The target is an alpha-N-acetylgalactosamine-specific lectin-like protein from Asterias: MYENPSCPESWHYWGNSCYMITETTFTWADAKDECRNLGGVLGVPSSDQENEFILQLVKHKEPVWLDCNDQEVEGNWKCREGNVEVAYRNWYSTEPNNQEGDEDCAALNKGLGNENQWHDGSCSREERALCKMADRPLLHV

The starting design is a 65-residue minibinder: NHRGKDGNFTPSERAQLEAVYRRFERVMYARRRAERAGSPAAAALARQEERLDQEYDRLENYFLQ

Co-folded model of the target and the binder:
Amino acid sequence: MYENPSCPESWHYWGNSCYMITETTFTWADAKDECRNLGGVLGVPSSDQENEFILQLVKHKEPVWLDCNDQEVEGNWKCREGNVEVAYRNWYSTEPNNQEGDEDCAALNKGLGNENQWHDGSCSREERALCKMADRPLLHV
Amino acid sequence: NHRGKDGNFTPSERAQLEAVYRRFERVMYARRRAERAGSPAAAALARQEERLDQEYDRLENYFLQ
């Protein structure tokens, strides 16, 4: 057996994984479904290095959904990559702040001083999605 | 003067960058609504959105000098 890491067309390789940011926008729940339909999961960084790489993929200042929410218990944020809990956090200084009482989902955005920071927002907003999957070995035949 | 891609801006610089970002954000959502509605305003909003995106970058670069 031989493994040669690769990513699908339009996906970007980093750290044994493949990443893409969707061209269209989705609610948070639909973003999870879209990433799954594409063969991956809605992403969430697990380190400063991964967070910085994801920010390099963001070409505009539009927010990008991450797989973090506190919908089950207000104030108790759960971030997951697939079914695996991720402990890393990178909130903007006053976030999460749950303005309006329905800002239960997390997004990454590039526009606030390049501080590599997350914001909470309404899960019903439509934003681009960060999709992540493991790299795929290219099997030689 | 602090400078780098780590975002060590003064409070005044951060406030100015945030103000431009919030204008960009409002225009971006308005552009999306106009596109969904088929409004002829969508093209003008897209141009305004692009100008604000560029304004943010120019201001940020100015502060990083």
């Amino acid at each position: 057996m031989y493994e040669n890491p690769s990513c699908p067309e339009s996906w970007h390789y980093w750290g044994n994984s493949c990443y893409m940011i969707t061209e269209t926008t989705f609610t948070w729940a639909d973003a999870k479904d879209e990433c799954r339909n594409l063969g991956g999961v809605l992403g969430v960084p697990s380190s400063d290095q991964e967070n910085e790489f994801i920010l390099q993929l963001v070409k505009h200042k539009e927010p990008v959904w991450l797989d973090c929410n506190d919908q089950e218990v207000e104030g108790n944020w759960k971030c997951r990559e697939g079914n695996v809990e991720v402990a890393y956090r990178n909130w903007y200084s006053t976030e999460p702040n749950n303005q309006e009482g329905d800002e239960d989902c997390a997004a990454l955005n590039k526009g606030l001083g390049n501080e590599n920071q997350w914001h909470d927002g309404s899960c019903s907003r439509e934003e681009r999605a960060l999709c992540k999957m493991a790299d795929r070995p290219l099997l030689h035949v | 003067n602090h400078r780098g891609k780590d975002g060590n801006f003064t409070p005044s610089e951060r406030a100015q960058l945030e103000a431009v970002y919030r204008r960009f954000e409002r225009v971006m959502y308005a552009r999306r609504r106009a596109e969904r509605a088929g409004s002829p305003a969508a093209a003008a909003l897209a141009r305004q959105e692009e100008r604000l995106d560029q304004e943010y970058d120019r201001l940020e670069n100015y502060f990083l000098q």

The site lies mostly on target loops. It includes the charged pair K61 and E62, the adjoining P63, a stretch from N109 to E115, Y92, and a charged run from R125 to R128. The binder meets it with two helices and a loop. All structures and binding outcomes described here come from computation, not from measurement.

What happens with G7A and Y29H? The binder's loop residue G7 only grazes target N114 and E115, while Y29, on helix 1, rests against target E127 and hydrogen-bonds to it.

Result: The pair is predicted to be harmful and is dropped. No reliable bound arrangement emerges. The shorter histidine may fail to reach target E127, but its effect cannot be separated from that of G7A.

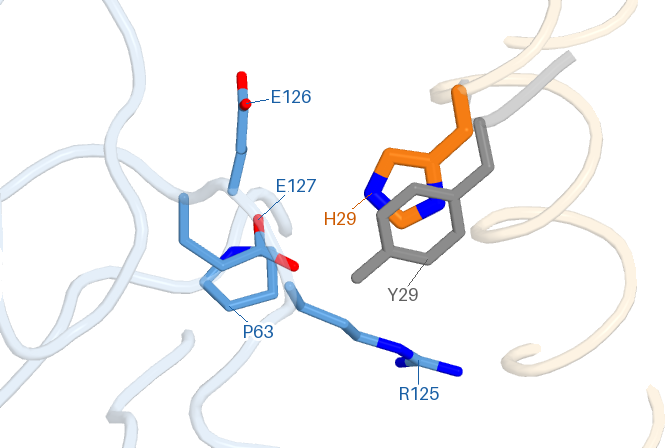
Y29H is shown near target P63, R125, E126 and E127, with the old side chain gray, the new one orange and target residues blue. Only one of the repeated predictions is pictured each time, with dashes for its possible hydrogen bonds; the discussion ignores those that don't recur across predictions.

How does the starting design respond to M28L and Y56F? M28, on helix 1, touches target E62 and P63. Y56, on helix 2, lies against target K61 and G111 and hydrogen-bonds to the backbone of G113.

Result: The change is predicted to be neutral, so the starting design stays. L28 keeps only the contact with target E62, and F56 touches target K61, G111 and L112. Binder E18 and Y29 gain contacts with target Y92 and R125, respectively. The hydroxyl at position 56 appears dispensable.

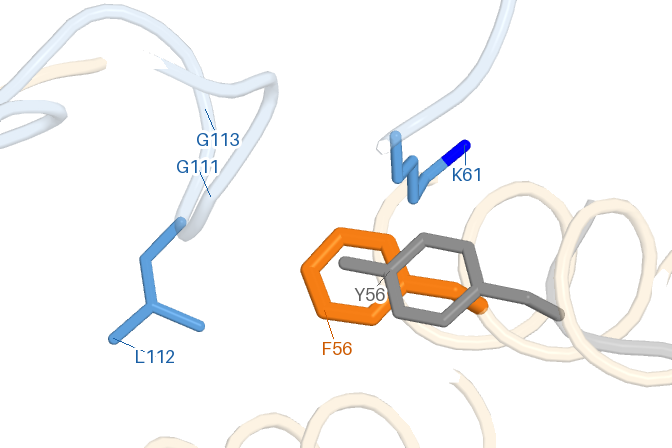
Y56F is shown with target K61, G111, L112 and G113.

What about F24V with Y56P? The ring of F24, on helix 1, covers target K61 and E62, and binder Y56 also leans on that lysine.

Result: This design is expected to be a weaker binder and is set aside. Its placement on the target is uncertain. Proline may disturb helix 2, and valine offers less surface than phenylalanine, so either could be responsible.

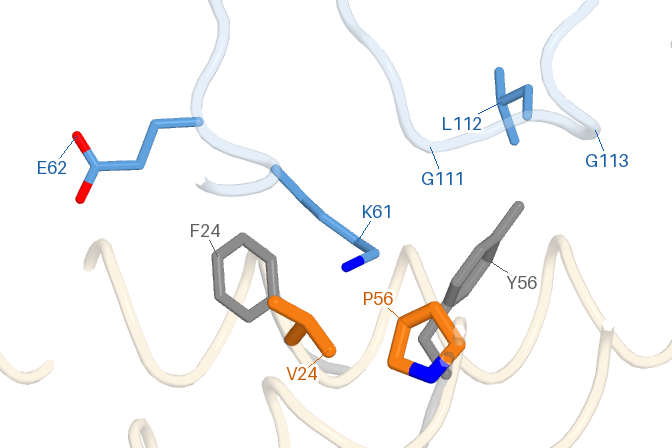
Y56P and F24V are laid onto the earlier design's pose, beside target K61, E62 and G111 to G113.

What does E25L do on its own? The binder's E25 sits on helix 1 and makes only glancing contact with target R125.

Result: The modelled interface improves greatly, and this becomes the best design so far. L25 settles against target P63 and the binder shifts, with its M28 leaving that proline and its E18 gaining a hydrogen bond to target Y92. Leucine probably suits the nonpolar proline ring, and removing a negative charge near an acidic part of the target may also help.

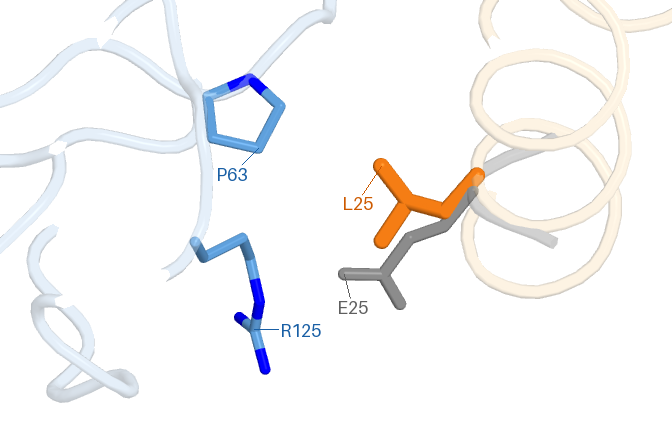
E25L is shown with target P63 and R125.

With L25 carried forward, what follows from R14K and Y56V? R14, on helix 1, now touches target Y92 and hydrogen-bonds to the backbone of L112. Binder Y56 lies against target K61 and G111, bonding to the latter's backbone.

Result: The substitutions are predicted to be harmless, but bring no gain and are not kept. The binder repositions, K14 hardly reaches target Y92, and V56 still meets target K61 and G111. A smaller nonpolar side chain seems adequate at position 56.

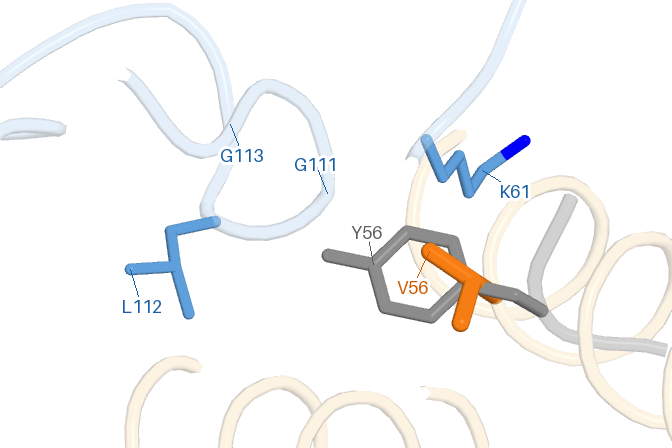
Y56V is shown among target K61, G111, L112 and G113.

How do two small polar residues, Y29N and Y56S, fare? Binder Y29 contacts target R125 and E127, with a hydrogen bond to E127, while binder Y56 covers target K61 and G111.

Result: The combination is computed to be strongly unfavorable and is discarded. There is no dependable model of the complex to inspect. Losing two large rings plausibly removes too much contact surface, though the share of each is unknown.

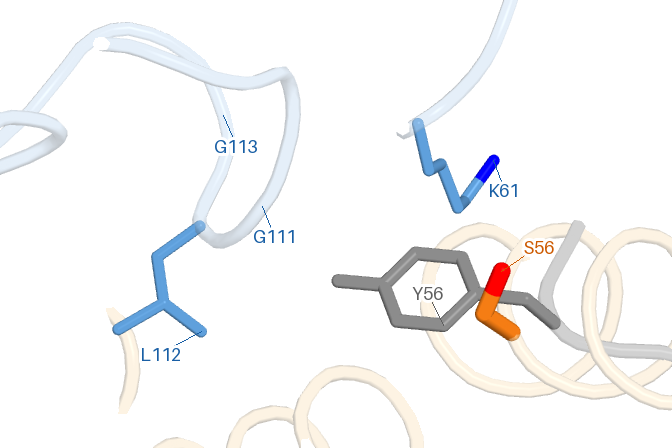
Y56S is shown beside target K61, G111, L112 and G113.

What if helix 1 takes Y21L and R32N? Y21 nestles among target K61, N109, G111 and L112, hydrogen-bonding to N109 and the K61 backbone. Binder R32 forms salt bridges with target E62 and E127 and bonds to the E126 backbone, close to the like-charged R128.

Result: A much weaker binder is expected, and neither substitution is kept. The design finds no convincing position on the target. Both original side chains reach several partners, which the shorter replacements probably cannot do.

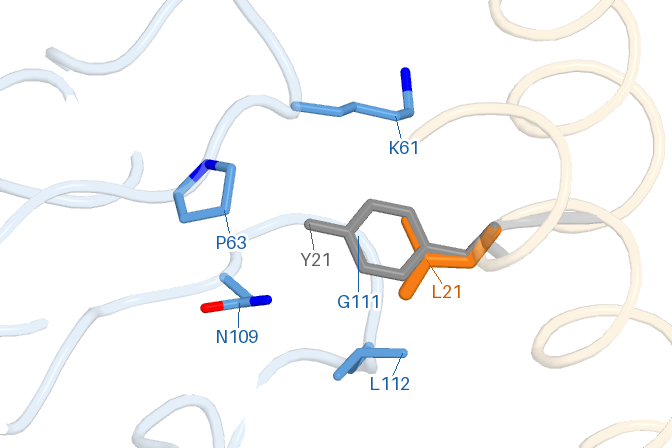
Y21L is laid onto the earlier design's pose, with target K61, P63, N109, G111 and L112.

What comes of K5Y with Y21F? The binder's loop residue K5 has no steady partner. At Y21, the substitution removes just the hydroxyl that bonds to target K61 and N109.

Result: The modelled interface deteriorates sharply, so the best design so far stands. F21 touches the same target residues as the tyrosine but without the hydrogen bonds, and Y5 merely brushes target E115. Binder M28 regains target P63, while binder D53 no longer rests against target K61. The missing hydroxyl is the likeliest cause, although K5Y may contribute.

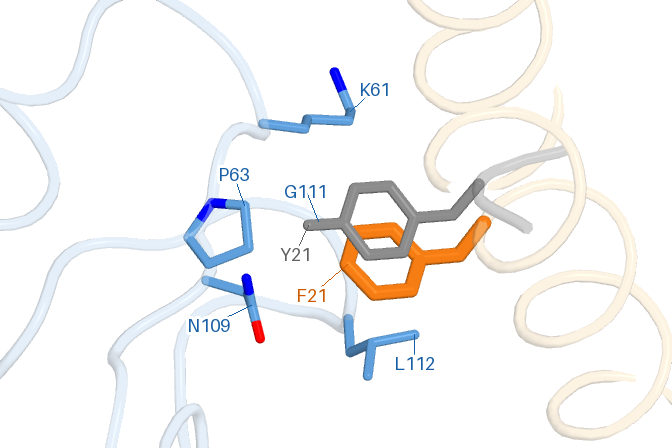
Y21F is shown with target K61, P63, N109, G111 and L112.

Where do Y21M and E49R lead? Methionine replaces the ring and hydroxyl that engage target K61, N109, G111 and L112. Binder E49, on helix 2, sits close to another negative charge, target E62.

Result: This pair is predicted to be deleterious and is left behind. In a shifted pose, M21 reaches only target K61 and G111. R49 forms a salt bridge with target E62, but binder R31 loses its own, and binder R14 leaves target Y92. The exchange of salt bridges apparently does not make up for the lost tyrosine contacts.

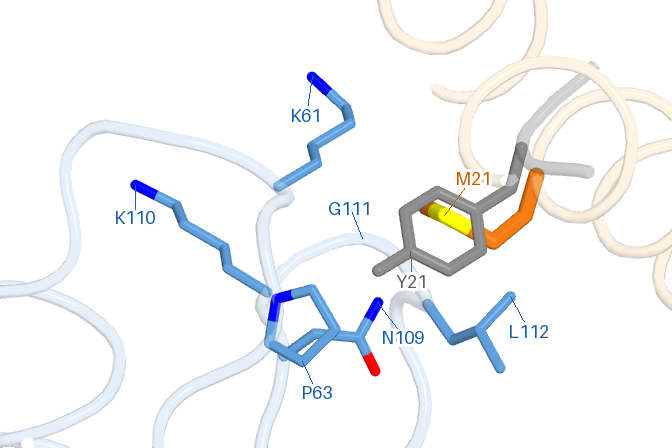
Y21M is shown with target K61, P63 and N109 to L112.

What is the effect of E18L and F24Y, both on helix 1? E18 touches and hydrogen-bonds to target Y92, and F24 lies against target K61.

Result: Together they are predicted to be beneficial, and both join L25 in the best design so far. L18 contacts target Y92 and L112, while Y24 stays against target K61. Binder R14 loses its contact with target Y92, and binder R36 its salt bridge with target E126. Leucine may suit this nonpolar patch better than glutamate, but the gain cannot be assigned to one substitution.

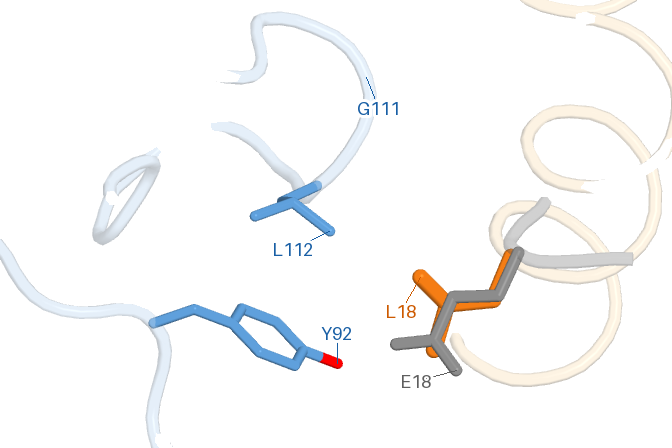
E18L is shown with target Y92, G111 and L112.

How much does R14I matter? In the best design so far, this helix 1 arginine only skims target Y92.

Result: The modelled interface is essentially unchanged, and R14 is retained. I14 makes equally faint contact with target Y92, suggesting that the position contributes little here.

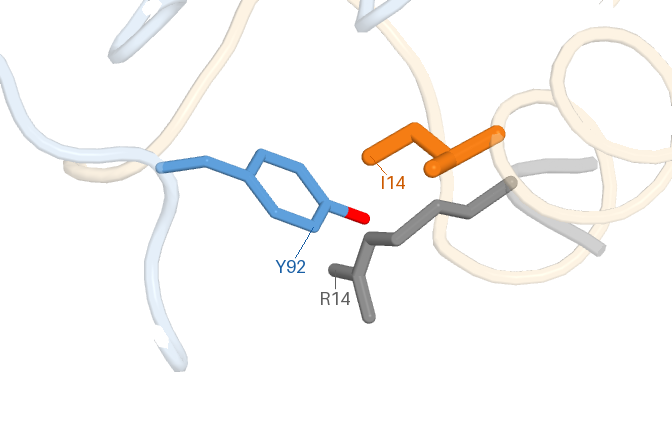
R14I is shown next to target Y92.

What happens when R32Y accompanies E49R? Binder R32 bridges target E62 and E127 and bonds to the E126 backbone, while binder E49 still lies near target E62.

Result: The design is computed to be highly unfavorable and is not carried forward. Its binding position cannot be assigned with confidence. Tyrosine cannot form the arginine's salt bridges, and a positive charge at position 49 seems to be no substitute, or may itself be a burden.

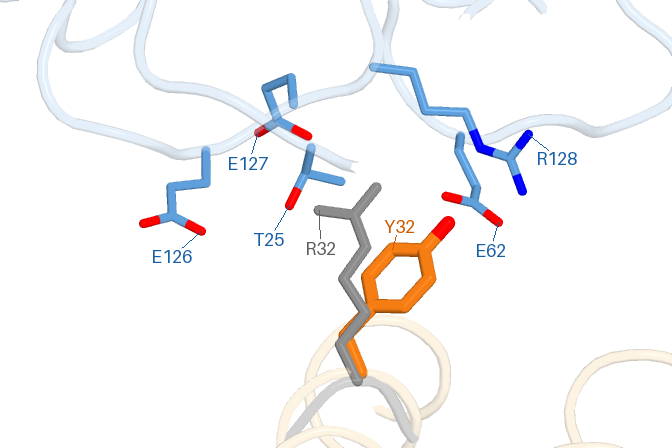
R32Y is laid onto the earlier design's pose, near target T25, E62 and E126 to R128.

How about D6H with E49Q? The binder's loop residue D6 lightly touches target E115, and E49 neighbors target E62, so each substitution removes an acid near another acid.

Result: A stronger binder is expected, making this the best design so far. Q49 hydrogen-bonds to target E62, H6 remains at the fringe of target E115, and binder M28 again meets target P63. Trading repulsion for a hydrogen bond is a plausible explanation, though D6H may also help.

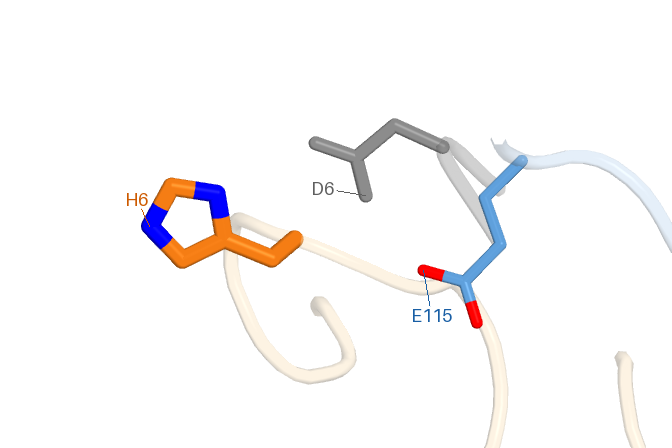
D6H is shown near target E115, with the old binder laid onto the new pose.

With H6 and Q49 in place, what does D57L do? D57, on helix 2, forms a salt bridge with target K61.

Result: The substitution is predicted to be harmful, so D57 stays. L57 scarcely contacts the target lysine. This position probably serves the charged tip of that side chain, to which leucine offers little.

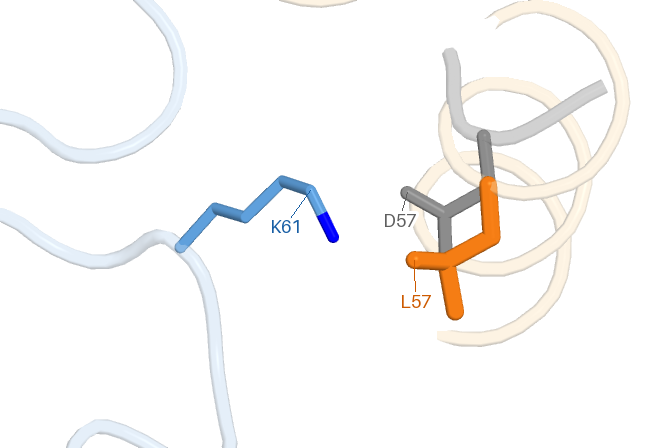
D57L is shown beside target K61.

What follows from Y24K? In the best design so far, this helix 1 tyrosine lies across target K61 and E62 and hydrogen-bonds to the backbone of both.

Result: The modelled interface deteriorates severely, and Y24 is kept. No trustworthy bound pose is found. Lysine likely fails to reproduce the ring's broad contact, and it may also be repelled by target K61.

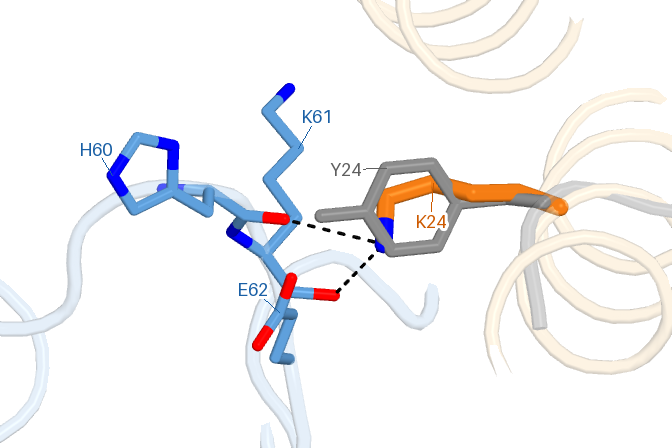
Y24K is shown with target H60, K61 and E62.

What does R32N do alone? This helix 1 arginine still pairs with target E62 and E127 and bonds to the E126 backbone.

Result: It is predicted to be strongly deleterious and is rejected. N32 only grazes target T25 and E126, and a salt bridge gained between binder R36 and target E126 does not compensate. Arginine's reach and positive charge appear important here, which fits both earlier designs that replace it.

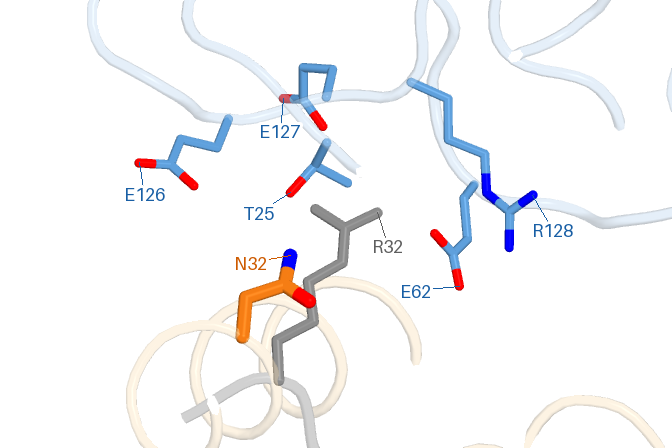
R32N is shown with target T25, E62 and E126 to R128.

The best design overall carries D6H, E18L, F24Y, E25L and E49Q. Its interface is modelled with confidence, and it is expected to be a much stronger binder than the starting design.

Its sequence is: NHRGKHGNFTPSERAQLLAVYRRYLRVMYARRRAERAGSPAAAALARQQERLDQEYDRLENYFLQ

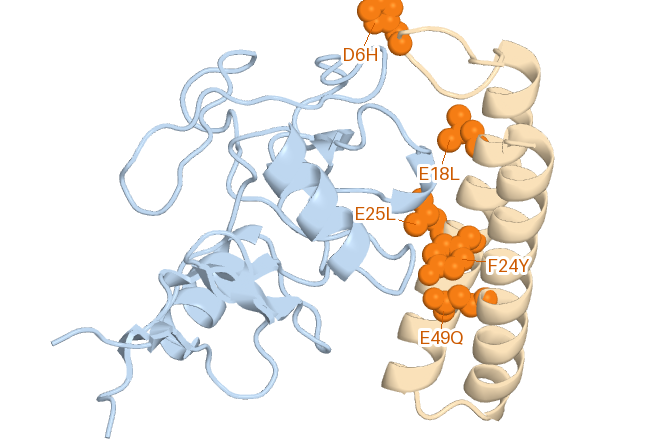
The whole final complex is shown with the target pale blue, the binder pale orange and the side chains that differ from the start as orange spheres.

Against this target, the predictions favor tyrosines at binder positions 21 and 24, which combine ring contact with hydrogen bonds to the target backbone around K61 and E62. They favor leucine at position 25 against target P63, the clearest single gain. Leucine at 18, against target Y92 and L112, and a neutral glutamine at 49, beside target E62, are also favored, though each is supported only as part of a pair.

The preferred charges are arginine at binder position 32, spanning target E62 and E127, and aspartate at 57, facing target K61. Binder R31 and D53 add salt bridges to target E62 and K61, respectively, but their importance is untested. Binder Y29 looks worth keeping against target E127, on the evidence of paired substitutions. Position 14 is tolerant, and position 56 accepts phenylalanine or valine.

The predictions argue against replacing binder R32, placing lysine at 24 or placing leucine at 57. With less certainty about the cause, they also disfavor designs that lose the hydroxyl at 21, carry arginine at 49, or put proline or serine at 56.